# Design review: a minibinder for the Pam3 baseplate plug gp18

The starting design was a helical minibinder of 83 residues, modelled against the cyanophage baseplate Pam3 plug gp18 domain-containing protein.

Target sequence: MQVIPLQAIPNQRFNIVLNDQNCTLHLYQRRDYMFLDLSVDNVVIRQGMICLVNINLLNYPVNGFSGYLFFADNSDAGGTPVYDQLGSRYTLFYMTEEEANV

Starting design: NPEFLSSEEFFRNPRLLRRILRGMERALREAEEEAKRGEFEEPEGYDDEDYGASAAEAVRANRRINRRLYRAMLRLLERAERQ

Predicted starting complex, target first:
């Protein structure tokens, strides 16, 4: 399981390798919610995934990406991710299918 | 340059992991209660372009996966406590 490092800013796009997958993550704030776009090897997998805590952001199976992305609230309050609390309160995780199936 | 931090510090912090797990457990318990009663409420403040019904369906469809995520995080806590 990996912690995905984030900056506490309203809009960021970066490349990261997740389980040998060359991913591009685009995380952005729209009104009261953040959204995530995912690409693998320059192929768009999903766009506009709403960022809620304690759930898999890829709400149904996709082709071309393996594993799970989810936010947690580092408090126990169960809040909603906002850009200025990324990293300090809201942490993004990646988990492989193998890790989840044990 | 985003610094990739799967830092040992994060996953060796039992207090932090325990707080995260309490939130995850609460969310799973609430989802199970909704399922048993056949109740489902749309999350408040959901972006209308993503549709509130779409968000609700996403949460329901992911219920089994979210339980796996919880169990995997719980295993990380158990490892951290044994070190």
């Amino acid at each position: 399981m990996q912690v995905i490092p984030l900056q506490a800013i309203p809009n960021q796009r970066f490349n990261i390798v997740l389980n040998d997958q060359n991913c591009t993550l685009h995380l952005y704030q729209r009104r009261d919610y953040m959204f995530l776009d995912l690409s693998v090897d320059n192929v768009v997998i999903r766009q506009g995934m709403i960022c809620l805590v304690n759930i898999n952001l890829l709400n149904y199976p996709v082709n071309g990406f393996s594993g799970y992305l989810f936010f947690a609230d580092n408090s126990d309050a169960g809040g909603t991710p906002v850009y200025d609390q990324l990293g300090s309160r809201y942490t993004l995780f990646y988990m492989t299918e193998e890790e989840a199936n044990v | 340059n985003p610094e990739f931090l799967s830092s040992e510090e994060f996953f060796r912090n039992p207090r932090l992991l325990r707080r995260i797990l309490r939130g995850m457990e609460r969310a799973l318990r609430e989802a199970e209660e909704e399922a048993k009663r056949g109740e489902f409420e749309e999350p408040e403040g959901y972006d209308d372009e993503d549709y509130g019904a779409s968000a609700a369906e996403a949460v329901r469809a992911n219920r089994r996966i979210n339980r796996r995520l919880y169990r995997a995080m719980l295993r990380l806590l158990e490892r951290a406590e044994r070190q």

The binder's first helix rested against target Met1, Val3, Thr91 and Phe93. Its second lay beside target Asn54 and the loop from Asn74 to Asp76. Its third ran from target Asn59 across Tyr68, Phe70 and Met95 to the target's C-terminus. Every structure and binding effect described here was computed, not measured.

## 1. R22K

Binder Arg22, in helix 2, formed a salt bridge with target Asp76. The R22K variant was predicted to bind worse, so the starting sequence remained the working design. Lysine kept the bridge, which suggested that arginine's reach or broader charged group mattered as well as its charge.

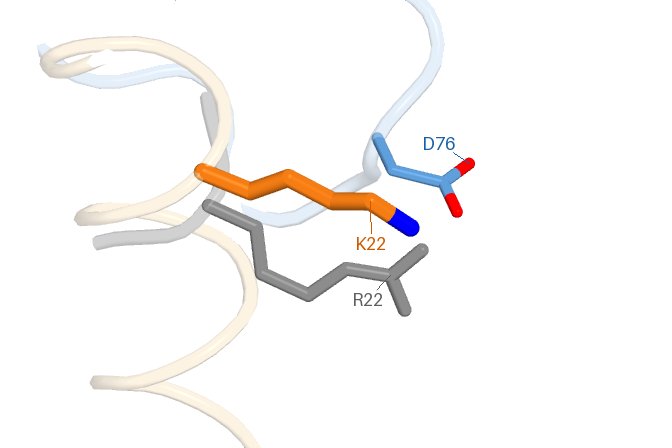
R22K beside target Asp76, with the old side chain in gray, the new one in orange and the target in blue. In every panel, a dashed line is a polar contact in that particular model; a bond that most other predictions lack is treated as absent in the text.

## 2. A72D

Binder Ala72, in helix 3, sat against target Met95. With A72D, the modelled interaction was greatly weakened, and the binder could not be placed reliably. Burying a charge beside methionine was probably costly.

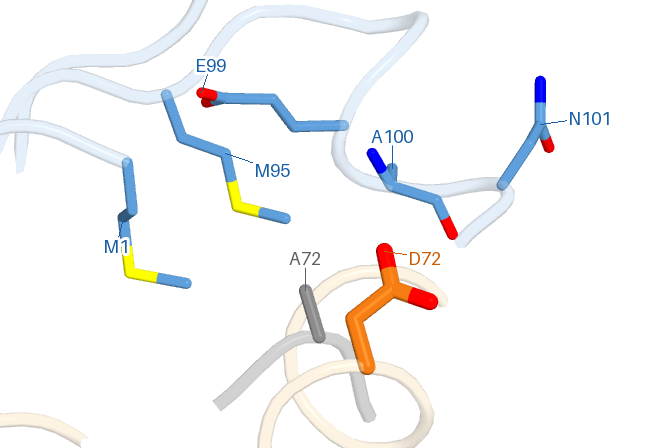
A72D with target Met1, Met95, Glu99, Ala100 and Asn101.

## 3. I20T

Binder Ile20, in helix 2, touched the target's Ala72. The prediction classed I20T as affinity-reducing. Threonine kept that contact and binder Arg19 gained a salt bridge to target Asp76, but binder Arg26 lost its hydrogen bond there, and binder Phe10 left target Val3 and Thr91. The smaller, more polar residue may have supported its neighbours less well.

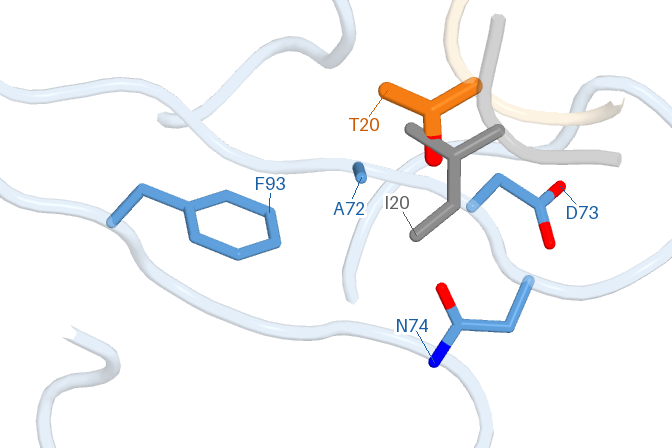
I20T with target Ala72, Asp73, Asn74 and Phe93.

## 4. F10S

Binder Phe10, in helix 1, nestled against target Val3, Thr91 and Phe93. Predicted binding after F10S was sharply reduced, and no dependable pose emerged. Serine presumably could not replace the ring's broad nonpolar surface.

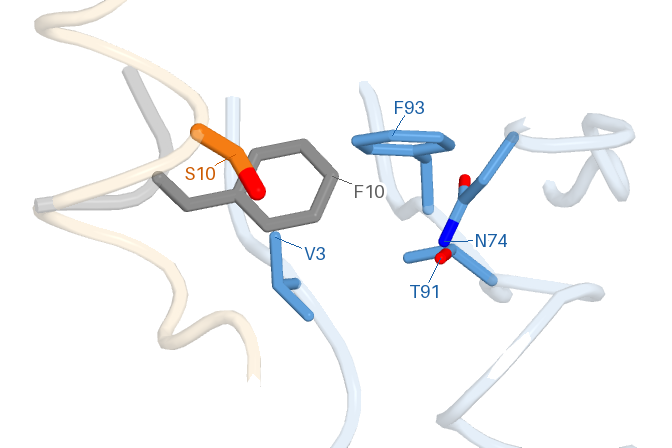
F10S laid onto the earlier design's pose, with target Val3, Asn74, Thr91 and Phe93.

## 5. M24E

Binder Met24, in helix 2, leaned on target Asn54. With M24E, the binder was expected to be a much looser partner. Glutamate still touched Asn54, and binder Phe11 picked up target Gln2, so the contacts did not explain the drop. A partly buried charge was one possible cause.

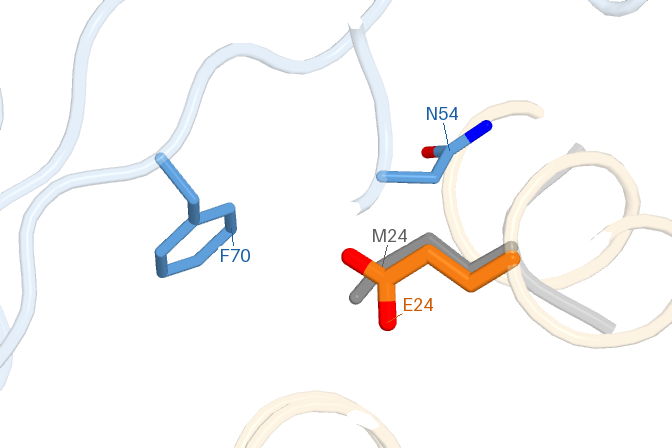
M24E with target Asn54 and Phe70.

## 6. A72L

This edit enlarged binder Ala72, which touched target Met95. A72L was a large predicted regression from the working design. Leucine reached target Met1, Met95 and Glu99, while binder Met73 lost target Met1 and binder Ala27 lost target Asn54. Crowding may have shifted the binder, at a cost that a new salt bridge from binder Asp50 to target Arg46 did not repay.

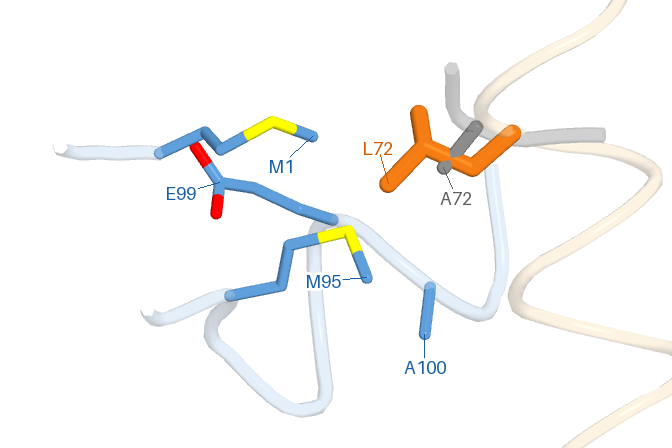
A72L with target Met1, Met95, Glu99 and Ala100.

## 7. F4E

Binder Phe4, in the N-terminal loop, had no lasting contact with the target. The F4E variant was predicted to bind about as well and was not kept. Glutamate found no stable partner either, which probably explained the similar result.

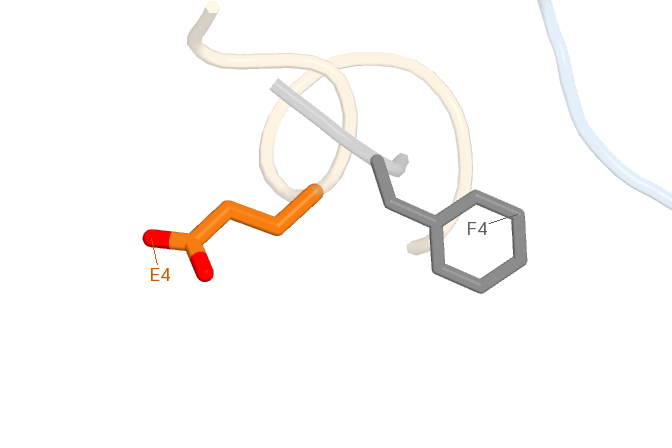
F4E with the old binder laid onto the new pose and no target residue near enough to draw.

## 8. M73Y

Binder Met73, in helix 3, fitted among target Met1, Phe70 and Phe93. In the M73Y variant, the computed interaction was much weaker and the binder's placement uncertain. A rigid ring with a hydroxyl probably suited this nonpolar space less than flexible methionine did.

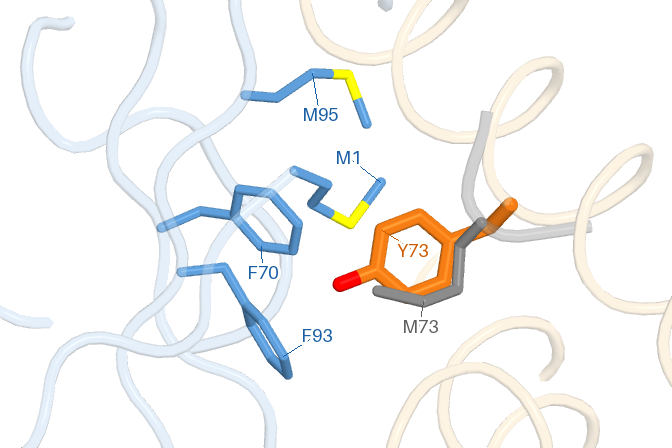
M73Y with target Met1, Phe70, Phe93 and Met95.

## 9. A58F

Binder Ala58, in helix 3, only grazed target Asn59. A58F was predicted to reduce affinity. The new ring lay against target Asn59, Tyr60 and Pro61, so the contacts offered no explanation for the loss.

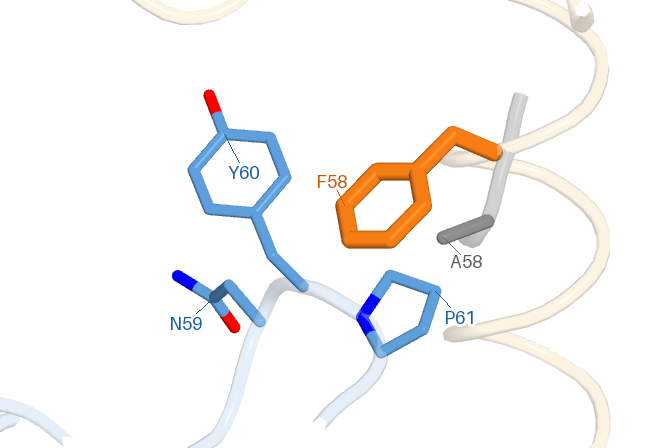
A58F with target Asn59, Tyr60 and Pro61, the old binder laid onto the new pose.

## 10. L69Q

Binder Leu69, in helix 3, was surrounded by target Asn56, Tyr68, Phe70 and Met95. After L69Q, predicted binding fell steeply, leaving no trustworthy pose. The amide likely lacked hydrogen-bond partners in this largely hydrophobic patch.

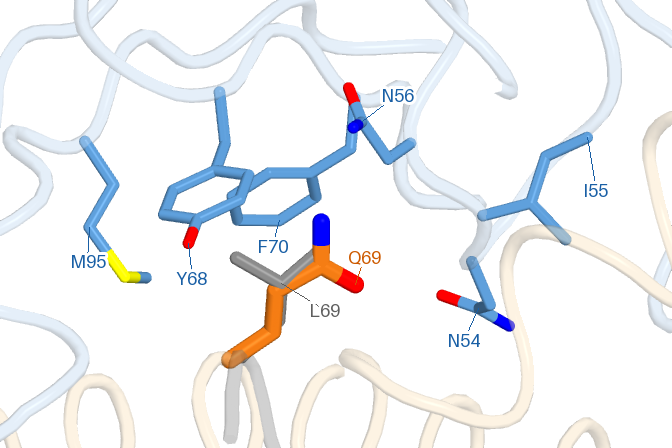
L69Q with target Asn56, Tyr68, Phe70 and Met95.

## 11. L69I

The same leucine, amid target Asn56, Tyr68, Phe70 and Met95, became isoleucine. L69I made the binder a tighter predicted partner, and this became the working design. Isoleucine touched the same residues, while binder Met73 lost target Phe93. The contacts did not account for the gain, though the different branching may have fitted the hydrophobic patch better.

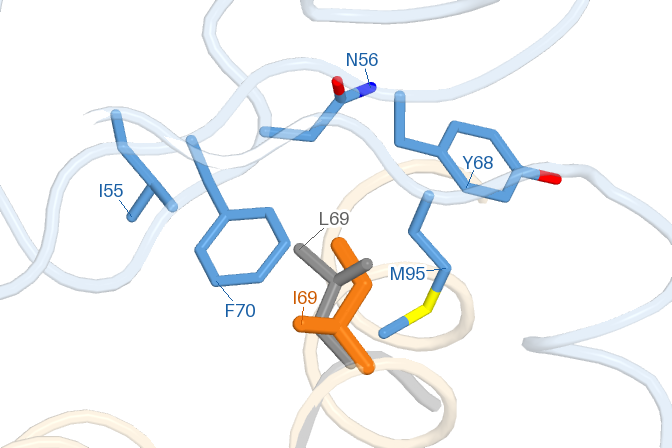
L69I with target Ile55, Asn56, Tyr68, Phe70 and Met95.

## 12. R22Q

This edit neutralized binder Arg22, the salt-bridge partner of target Asp76. R22Q was a computed step back from the working design. Glutamine made no persistent contact, and binder Ala27 left target Asn54, although binder Phe4 gained target Gly87. Together with the lysine result, this suggested that both arginine's charge and its shape counted.

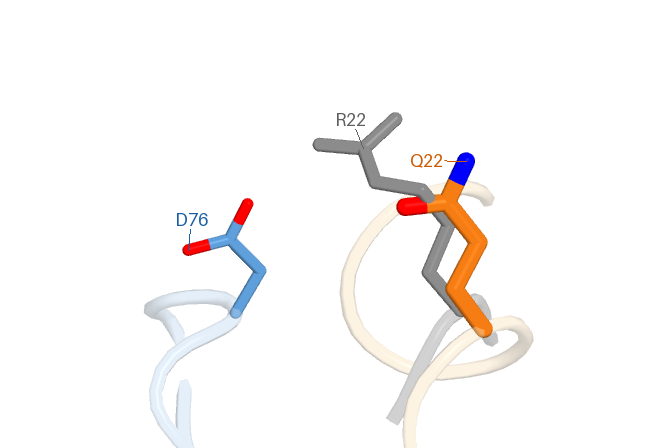
R22Q beside target Asp76.

## 13. N66A

Binder Asn66, in helix 3, touched target Ile55 and hydrogen-bonded to the backbone of target Asn56. The N66A variant was predicted to bind far worse. Alanine merely brushed target Asn54, and the losses elsewhere included the backbone hydrogen bond from binder Gly23 to that residue. Asparagine probably anchored this target loop for both helices, a role that new packing elsewhere did not replace.

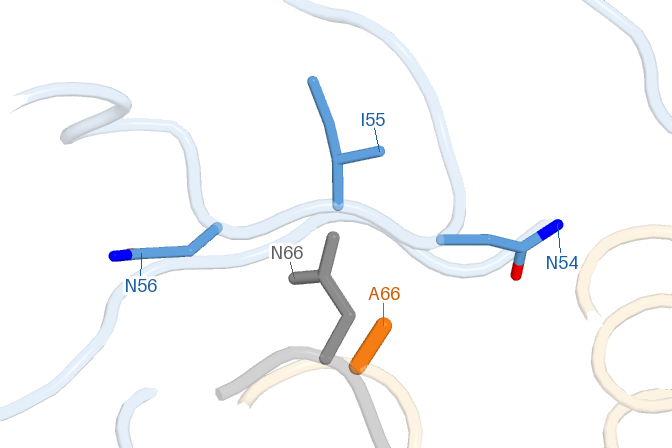
N66A with target Asn54, Ile55 and Asn56.

## 14. F4Q

In the working design carrying L69I, binder Phe4 rested on target Pro5 and Leu6. With F4Q, the modelled interaction was strengthened, and the edit was carried forward. Glutamine hydrogen-bonded to the backbone of target Ile4 and Leu6 and touched target Pro5 and Gly87. Binder Asn1 also bonded to the backbone of target Leu86, and binder Glu3 met target Ser88.

The amide, which can both donate and accept hydrogen bonds, probably pinned the loop down. Charged glutamate's side chain can only accept them, although F4E was tested before L69I, making the comparison imperfect.

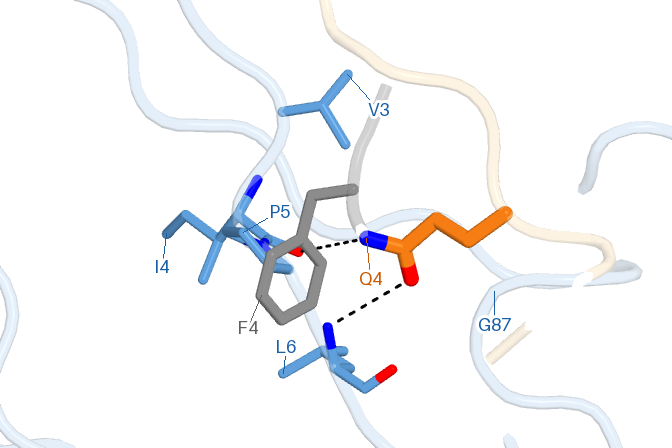
F4Q with target Val3 through Leu6 and Gly87, the old binder laid onto the new pose.

## 15. F10N

Binder Phe10 now touched target Val3, Asn74, Thr91 and Phe93. The prediction classed F10N as strongly affinity-reducing. Asparagine scarcely reached Val3, and the binder's N-terminal loop lost its links to target Ile4, Leu86 and Ser88. As with serine, a small polar residue seemed unable to fill the ring's place, even though binder Ile20 now reached target Phe93.

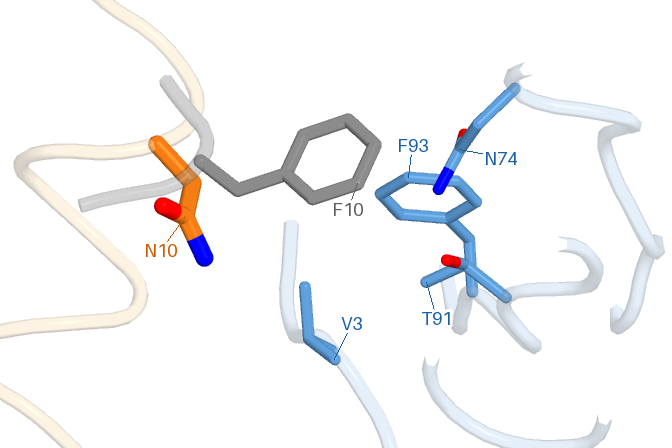
F10N with target Val3, Asn74, Thr91 and Phe93.

## 16. A61W

Binder Ala61, in helix 3, made no consistent contact with the target. A61W was a predicted improvement on the working design and was kept. Tryptophan covered target Asn59, Tyr60, Pro61 and Tyr68, and binder Asn62 gained a hydrogen bond to the backbone of target Asn56. Binder Pro43 gave up target Asn59 and Tyr60, and binder Ile69 gave up target Tyr68. The large ring probably helped by spanning the loop and Tyr68, which phenylalanine at binder position 58 had not reached.

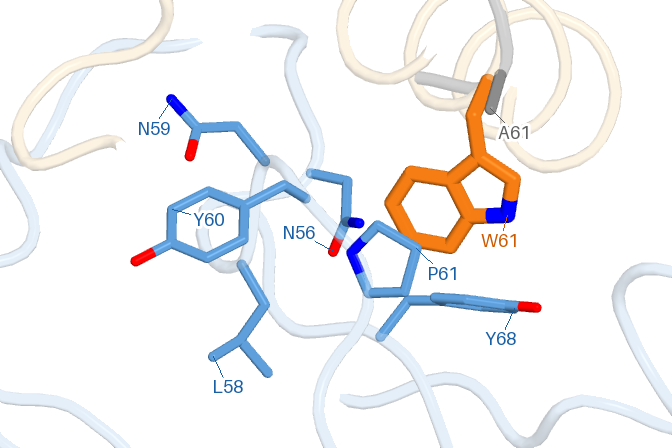
A61W with target Asn56, Asn59, Tyr60, Pro61 and Tyr68.

## The final design and what the target wants

The best design combined L69I, F4Q and A61W. It was predicted to bind far better than the start, with a confidently modelled interface.

Final design: NPEQLSSEEFFRNPRLLRRILRGMERALREAEEEAKRGEFEEPEGYDDEDYGASAAEAVRWNRRINRRIYRAMLRLLERAERQ

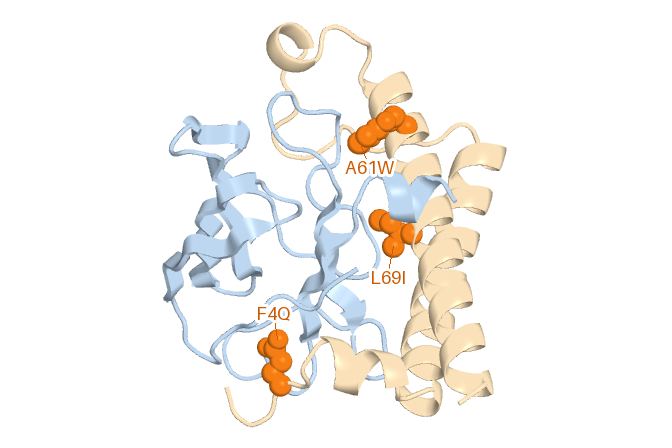
The final complex, with the target in pale blue, the binder in pale orange and the side chains changed from the start as orange spheres.

The predictions favored a closely fitted hydrophobic centre: binder Phe10 against target Val3 and Phe93, Ile20 against target Ala72, Ile69 over target Phe70 and Met95, and flexible Met73 beside target Met1. Binder position 72 did best as a small alanine, and position 24 preferred methionine to glutamate.

Around that centre, they favored arginine at binder position 22 for target Asp76, side-chain amides at 4 and 66 for the target's backbone, and tryptophan at 61 for the surface around target Tyr60 and Tyr68. They argued against polar or charged replacements in the centre and against added bulk at binder positions 58 and 72, where touching more of the target still gave weaker predicted binding.